# Designing an antibody against an archaeal DUF433 protein

The target is a DUF433 domain-containing protein from Archaea, possibly just one domain of it. The binder is an antibody Fv.

Target: MVLLPGYKWLEVVPGRRGGRPTVKGTRITVDDILEALANGWSVEEVADNYRIPIEAVYEALRYALETLRKVEVVAVESTS

Starting design: VH: QVQLQQPGAELVKPGASVKLSCKASGYTSTDHSFHWVKQRPGHGLEWIGEIILADLNTNYNEKIQKKATLTADKSSSTAFMQLSSLTSEDSAVYYCARVNIYSYDQVWGAGTTVTVSS VL: DILLTQSPAILSVSPGERVSFSCRASQSILELLHWYQQRTNGSPRLLIKYAKKSASGIPSRFSGSGSGTDFTLSINSVESEDIANYYCQQTWTVHNTFGSGTKLEIK

The two are predicted to dock like this:
Amino acid sequence: MVLLPGYKWLEVVPGRRGGRPTVKGTRITVDDILEALANGWSVEEVADNYRIPIEAVYEALRYALETLRKVEVVAVESTS
Amino acid sequence: QVQLQQPGAELVKPGASVKLSCKASGYTSTDHSFHWVKQRPGHGLEWIGEIILADLNTNYNEKIQKKATLTADKSSSTAFMQLSSLTSEDSAVYYCARVNIYSYDQVWGAGTTVTVSS
Amino acid sequence: DILLTQSPAILSVSPGERVSFSCRASQSILELLHWYQQRTNGSPRLLIKYAKKSASGIPSRFSGSGSGTDFTLSINSVESEDIANYYCQQTWTVHNTFGSGTKLEIK
Repeated sequence: MVLLPGYKWLEVVPGRRGGRPTVKGTRITVDDILEALANGWSVEEVADNYRIPIEAVYEALRYALETLRKVEVVAVESTS
Repeated sequence: QVQLQQPGAELVKPGASVKLSCKASGYTSTDHSFHWVKQRPGHGLEWIGEIILADLNTNYNEKIQKKATLTADKSSSTAFMQLSSLTSEDSAVYYCARVNIYSYDQVWGAGTTVTVSS
Repeated sequence: DILLTQSPAILSVSPGERVSFSCRASQSILELLHWYQQRTNGSPRLLIKYAKKSASGIPSRFSGSGSGTDFTLSINSVESEDIANYYCQQTWTVHNTFGSGTKLEIK
């Protein structure tokens, strides 16, 4: 198990879900949480259905936000 | 109905240590964390840290990490905070709070008044 | 550390008036802002969790709003029992932070 500094509900376990961050003691990835929210689930619905702490849902959001801030995205012009 | 029991007062000498307890009445569950909060007379609330009962993992306010040590006993749902190398700046009320990790519902203790004097 | 700035330090209002408490965070904390009441010689009591959700057993005259950096606690009709200090708390980061507090006085 690999700890993620600054996060209390997330972990990385080698071999679990391809090494992606998961909620501690589960196979639920940050990606799974983001997908559920994007499909219209509330934070409460995600926490309840996955049986995870509500703080873990918010921590997944923080992980995604902090990760996104470290990535530079260069927009490309599309032609039709 | 859950209540948190904290000793009312502790009188200690400078340089000593004290171990404060926070016992949840009658109900046992690992779905909680225990938070500790310091309040000096005439001051606001200062977060000390938490212990997550399920795995006993701790998180601390960085400034008081070496001052406070958090432990807990799962079977009795009792949290402990040891304060070491006490000075007059440690004279304060110390509250514990039990926080449900799923709902954020909270129960607060009445606080322990620690007085550090020679 | 995330700094929480509460203003004003003291609010003085008449019974039945509407009052608002301000809490500003030094960076975005989404909705992870909670409000507490502490009466003289009492323990803190959670009023509002996650910016706007009422805690169990809290009178409906208390409400919360805001997200990101600017948060407000409101009492739509102040009662004498509301004399207390009010604190905001952020839990966005593992190191929780409390604001400095606002004291509510009744004229």

The site spans loop residues, including Lys8, Trp9, Lys24 and Pro53, and helical residues, including Glu44, Ile54, Tyr58 and Arg62. Numbering runs sequentially along each chain, not by an antibody scheme. Binder residues are labelled heavy-chain or light-chain; all others are the target's.

Every structure and outcome here is a computed prediction, not a measurement. Each round modifies the working design, the best so far.

## Round 1

Heavy-chain N57Y replaces an asparagine grazing Lys24, and light-chain W92H a tryptophan against Arg62 and Leu65. Predicted binding is weaker than for the starting design, which stays. The tyrosine packs on Lys8, but the smaller histidine loses Leu65 and a backbone hydrogen bond to Arg62, possibly explaining the drop.

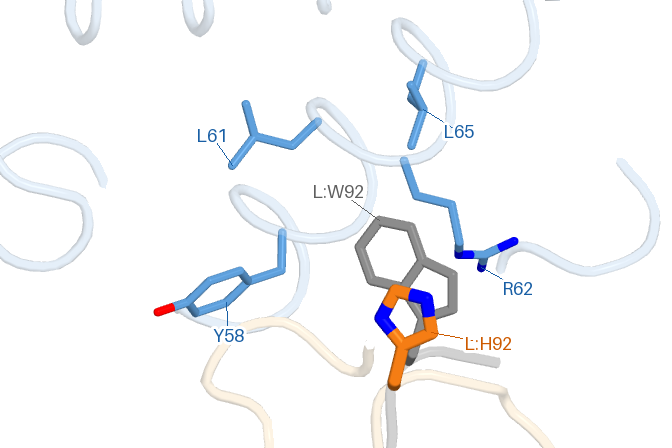
Light-chain W92H near Arg62 and Leu65, with the old side chain gray, the new orange and target residues blue. These views use one predicted model apiece and draw its polar contacts as dashes; a bond that most other predictions lack is treated as absent in the text.

## Round 2

Heavy-chain Y102F alters a ring resting on Ile52 and Pro53, while light-chain T93V replaces a threonine brushing Arg62. Predicted affinity rises, and both changes join the working design. Phenylalanine keeps the ring's contacts, and valine packs on Arg62. Either swap may help by removing a hydroxyl from nonpolar packing.

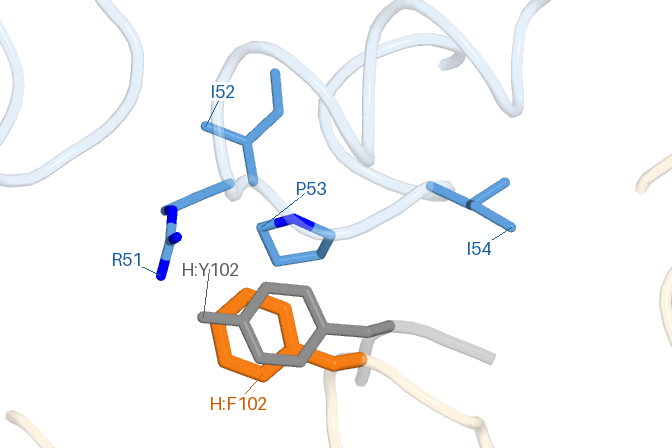
Heavy-chain Y102F beside Ile52 and Pro53.

## Round 3

Heavy-chain E50D shortens Lys8's salt-bridge partner, and heavy-chain I52E replaces a slight contact with Lys8 and Trp9. Light-chain V93I and V94N alter valines on Arg62 and the Gly6–Lys8 loop, respectively.

The variant likely loses heavily on binding and is dropped. The aspartate still pairs with Lys8 and the glutamate pairs with Lys24, but the isoleucine leaves Arg62 and the asparagine holds only Gly6. Lost packing may outweigh the added salt bridge.

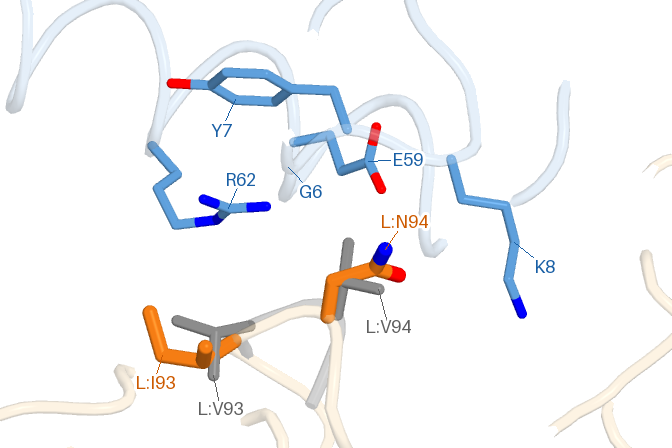
Light-chain V94N and V93I near Gly6, Tyr7, Lys8 and Arg62.

## Round 4

Heavy-chain E50A and N59I replace Lys8's salt-bridge partner and a marginal neighbor. Heavy-chain F102N removes the ring on Ile52 and Pro53, and light-chain T91D replaces a threonine hydrogen-bonded to Glu55.

Predicted affinity is severely compromised, so nothing is kept. The complex cannot be modelled reliably, though losing a salt bridge and a ring while putting an acid near Glu55 could all hurt.

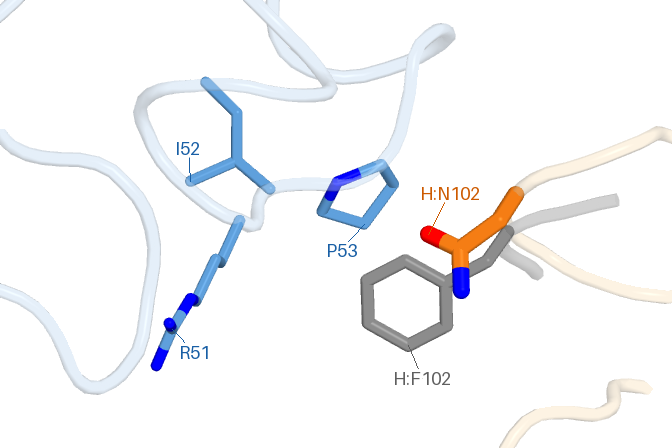
Heavy-chain F102N with Arg51, Ile52 and Pro53.

## Round 5

Heavy-chain D55I removes a salt bridge to Lys24, N57Q lengthens a residue grazing Leu3 and Lys24, and I101M alters one packed on Trp9 and Pro53. Light-chain V93R replaces the valine on Arg62.

The modelled complex shows impaired binding and is set aside. Methionine preserves the packing and glutamine hydrogen-bonds to Lys24, which isoleucine only skims. The arginine pairs with Glu66 but sits near Arg62, where repulsion may cost it.

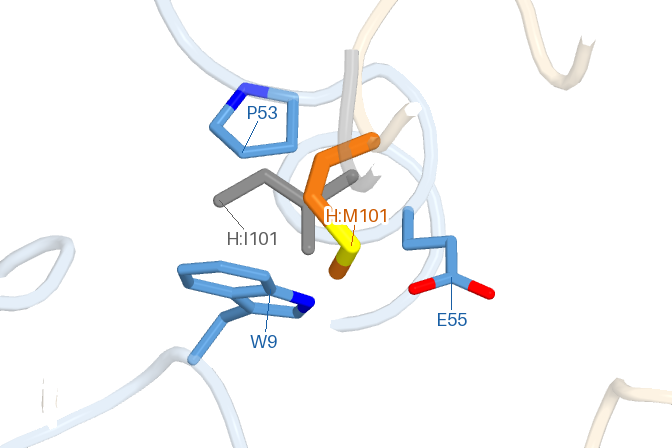
Heavy-chain I101M beside Trp9 and Pro53.

## Round 6

Light-chain L32T replaces a leucine lying against Tyr58. Predicted binding is stronger, and the change is carried forward. Threonine still packs on Tyr58, while light-chain Leu30 gains Leu61 and light-chain Trp92 regains Leu65. A smaller side chain may let its neighbors settle against the helix, although some polar contacts disappear.

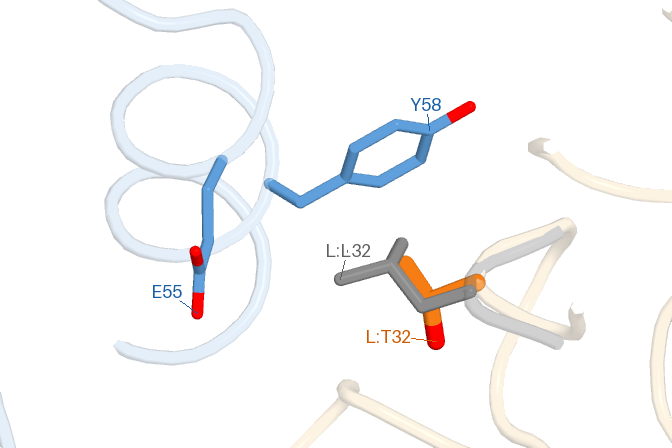
Light-chain L32T near Glu55 and Tyr58.

## Round 7

Heavy-chain S33D and S103H replace serines without steady contacts, and heavy-chain N57R an asparagine grazing Lys24. Light-chain V94I enlarges a valine on Tyr7 and Lys8.

Predicted binding strength is higher, and all four enter the working design. The aspartate forms a salt bridge with Lys8. The arginine packs on Leu3 and Lys24 and hydrogen-bonds to Lys8's backbone. The isoleucine adds Gly6, while the histidine just reaches Ile54. Together they seem to enclose the Lys8 loop better, despite like charges near Glu55 and Lys24.

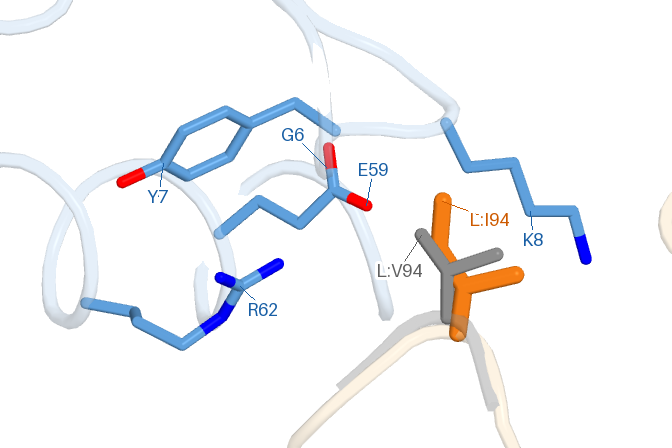
Light-chain V94I beside Gly6, Tyr7 and Lys8.

## Round 8

Heavy-chain R57T shortens the arginine touching Leu3, Lys8 and Lys24, and light-chain W92L replaces the ring on Arg62 and Leu65. Predicted affinity falls, and neither is kept. Threonine makes no steady contact, while leucine holds Arg62 but misses Leu65. Lost reach is a plausible cause.

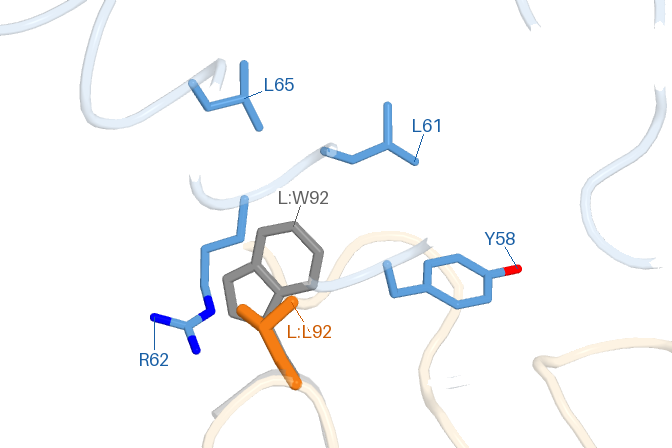
Light-chain W92L near Arg62 and Leu65.

## Round 9

Heavy-chain D55S removes a salt bridge to Lys24, and light-chain Y50F trims a tyrosine on Ile54 and Tyr58. The variant likely ties on binding, so the working design stands. Phenylalanine keeps both contacts, suggesting the hydroxyl is dispensable. Serine loses Lys24 and heavy-chain Arg57 loosens, perhaps offset by heavy-chain Tyr104 now packing on Ile54 and Glu55.

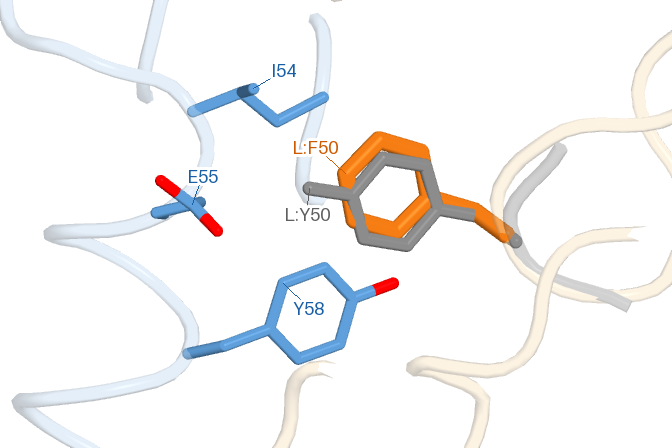
Light-chain Y50F beside Ile54 and Tyr58.

## Round 10

Heavy-chain I101L alters the residue that packs on Trp9 and Pro53 and shares a backbone hydrogen bond with Ile54. Light-chain Y50L replaces the ring on Ile54 and Tyr58. Predicted affinity is conserved, and neither is adopted. Both leucines retain these contacts, so hydrophobic bulk may matter more than exact shape.

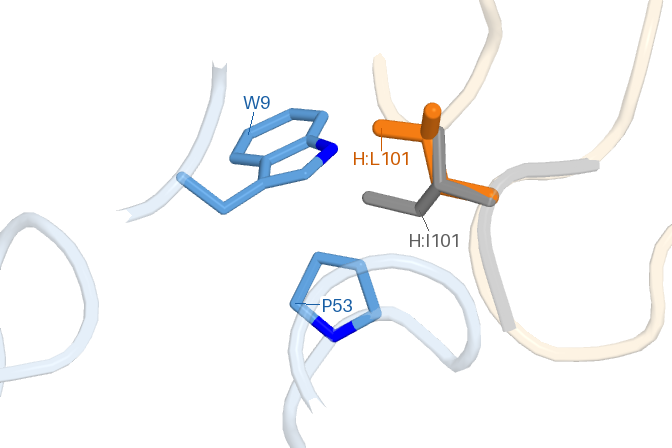
Heavy-chain I101L beside Trp9 and Pro53.

## Round 11

Heavy-chain I52V shortens an isoleucine packed on Lys8. The modelled complex shows unchanged binding, and isoleucine stays. Valine only brushes Lys8 and Trp9, suggesting that this packing contributes little.

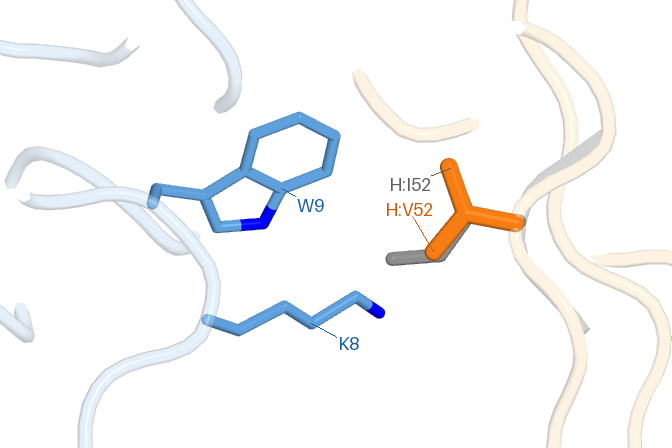
Heavy-chain I52V near Lys8 and Trp9.

## Round 12

Heavy-chain D33N neutralizes a partner of Lys8, R57F replaces the arginine on Leu3, Lys8 and Lys24, and F102L replaces the ring on Ile52 and Pro53. Light-chain T32I enlarges the threonine on Tyr58.

Predicted binding is much weaker, and the set is discarded. The isoleucine still meets Tyr58, but all three new heavy-chain residues make only glancing contact. The damage is probably shared.

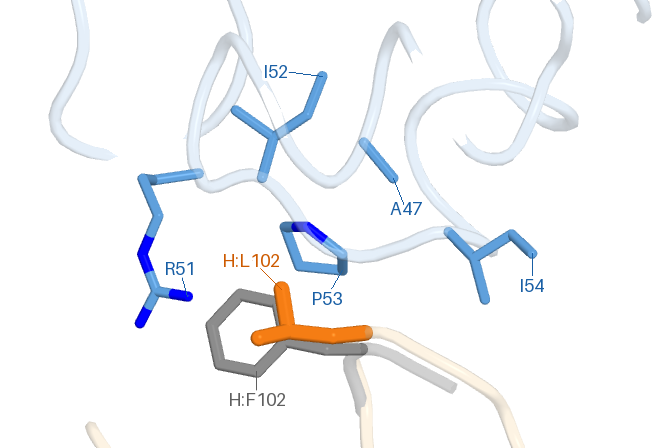
Heavy-chain F102L near Ile52, Pro53 and Ile54.

## Round 13

Heavy-chain D33Y and N59R replace Lys8's salt-bridge partner and a faint neighbor, while heavy-chain I101S shrinks the residue on Trp9 and Pro53. Light-chain K53G removes a salt bridge to Glu44.

Predicted binding strength is far lower, so none is kept. The tyrosine hydrogen-bonds to Glu55 and the arginine to Tyr7's backbone, but these apparently cannot replace the lost salt bridges and Pro53 packing.

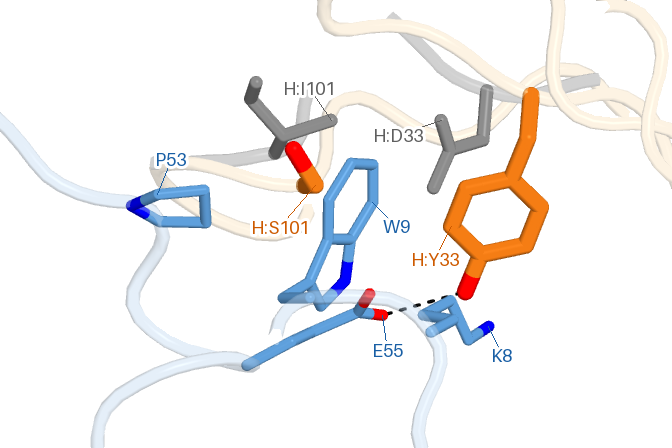
Heavy-chain I101S and D33Y among Lys8, Trp9, Pro53 and Glu55.

## Round 14

Light-chain L30Y replaces a leucine on Leu61. Predicted affinity holds steady, and leucine stays. Tyrosine reaches both Tyr58 and Leu61, but light-chain Trp92 loses Leu65, perhaps an even trade.

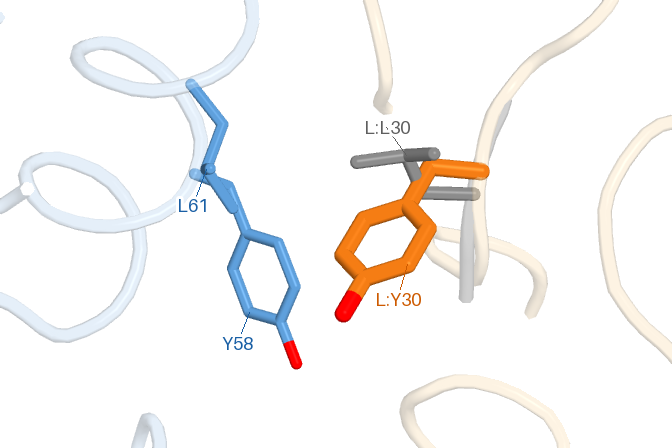
Light-chain L30Y beside Tyr58 and Leu61.

## Round 15

Heavy-chain H103M replaces a histidine skimming Ile54, and light-chain W92Y the tryptophan on Arg62 and Leu65. A tie in binding is predicted, leaving the working design as it is. Methionine makes no steady contact. Tyrosine keeps the packing and backbone hydrogen bond at Arg62 but misses Leu65, which therefore seems optional.

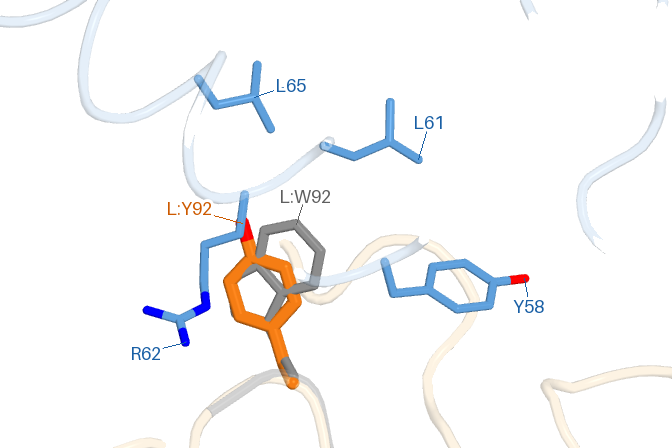
Light-chain W92Y near Arg62 and Leu65.

## Round 16

Heavy-chain D55R reverses the charge facing Lys24, and light-chain Y50E replaces the ring on Ile54 and Tyr58. Predicted affinity is badly compromised, and both are dropped. Glutamate hydrogen-bonds to Tyr58 but loses Ile54. The arginine leaves Lys24, and heavy-chain Asp33 and Arg57 lose their bonds to Lys8. Since uncharged replacements are tolerated at both changed positions, the new charges are likely culprits.

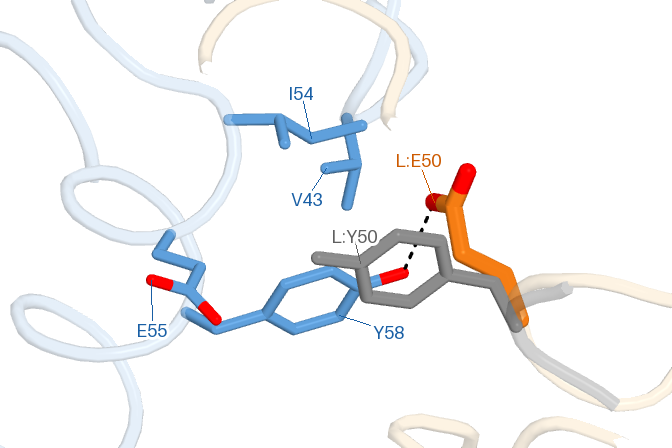
Light-chain Y50E near Ile54, Glu55 and Tyr58.

## Round 17

Heavy-chain F102H alters the ring on Ile52 and Pro53, and light-chain I94F the isoleucine along Gly6, Tyr7 and Lys8. The modelled complex shows impaired binding, so neither is adopted. The more polar histidine only grazes its patch and phenylalanine loses Lys8, suggesting a poorer fit at either or both sites.

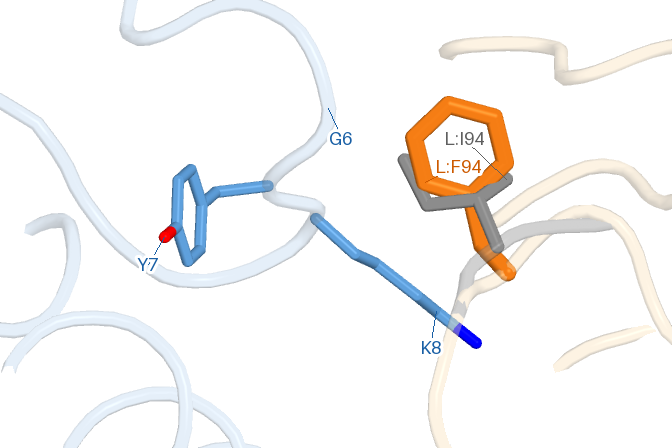
Light-chain I94F beside Gly6, Tyr7 and Lys8.

## Round 18

Light-chain T32Y and V93W enlarge small residues on Tyr58 and Arg62, respectively. Predicted binding is much weaker, and both are discarded. The tryptophan packs on Arg62, and the tyrosine hydrogen-bonds to the backbone of Tyr58 and Arg62. Yet neighboring light-chain residues lose Ile54, Leu61 and a hydrogen bond to Tyr58, suggesting the added bulk displaces them.

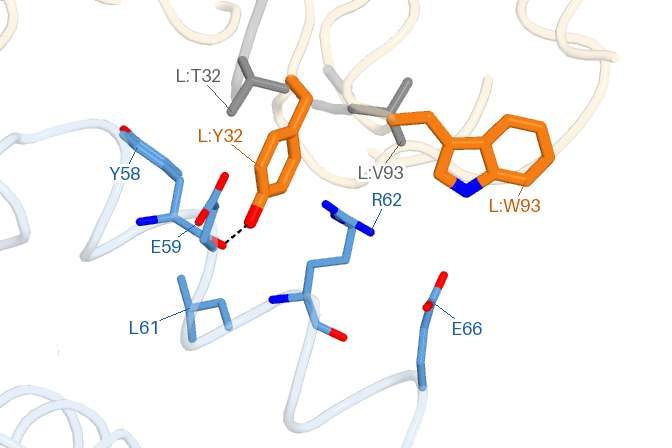
Light-chain T32Y and V93W near Tyr58, Leu61 and Arg62.

## What this target wants

The best design comes from round 7 and is predicted to bind far better than the start, with a confidently modelled interface. It carries heavy-chain S33D, N57R, Y102F and S103H, and light-chain L32T, T93V and V94I.

Final design: VH: QVQLQQPGAELVKPGASVKLSCKASGYTSTDHDFHWVKQRPGHGLEWIGEIILADLRTNYNEKIQKKATLTADKSSSTAFMQLSSLTSEDSAVYYCARVNIFHYDQVWGAGTTVTVSS VL: DILLTQSPAILSVSPGERVSFSCRASQSILETLHWYQQRTNGSPRLLIKYAKKSASGIPSRFSGSGSGTDFTLSINSVESEDIANYYCQQTWVIHNTFGSGTKLEIK

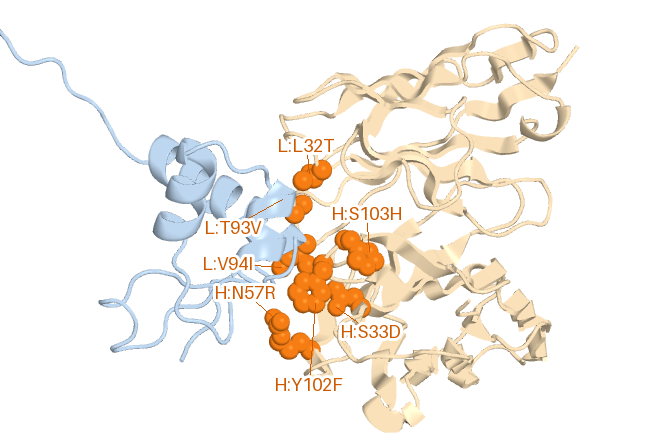
The final complex, target pale blue and binder pale orange, with side chains that differ from the start as orange spheres.

Around Lys8, the predictions favor acids at heavy-chain 33 and 50, a long arginine at heavy-chain 57, and isoleucine at light-chain 94. Around Pro53, they favor isoleucine or leucine at heavy-chain 101 and phenylalanine at heavy-chain 102.

Along the helices, they favor a hydrophobic residue at light-chain 50, small threonine and valine at light-chain 32 and 93, tryptophan or tyrosine at light-chain 92, and lysine at light-chain 53 facing Glu44. Heavy-chain 103 and light-chain 30 appear more forgiving.

They disfavor stripping Lys8 of its acidic partners, putting polar residues on the hydrophobic patches, crowding Tyr58 and Arg62, and placing arginine at heavy-chain 55 or light-chain 93. Most of these preferences are inferred from combined changes; light-chain L32T is the only predicted gain traced to a single one.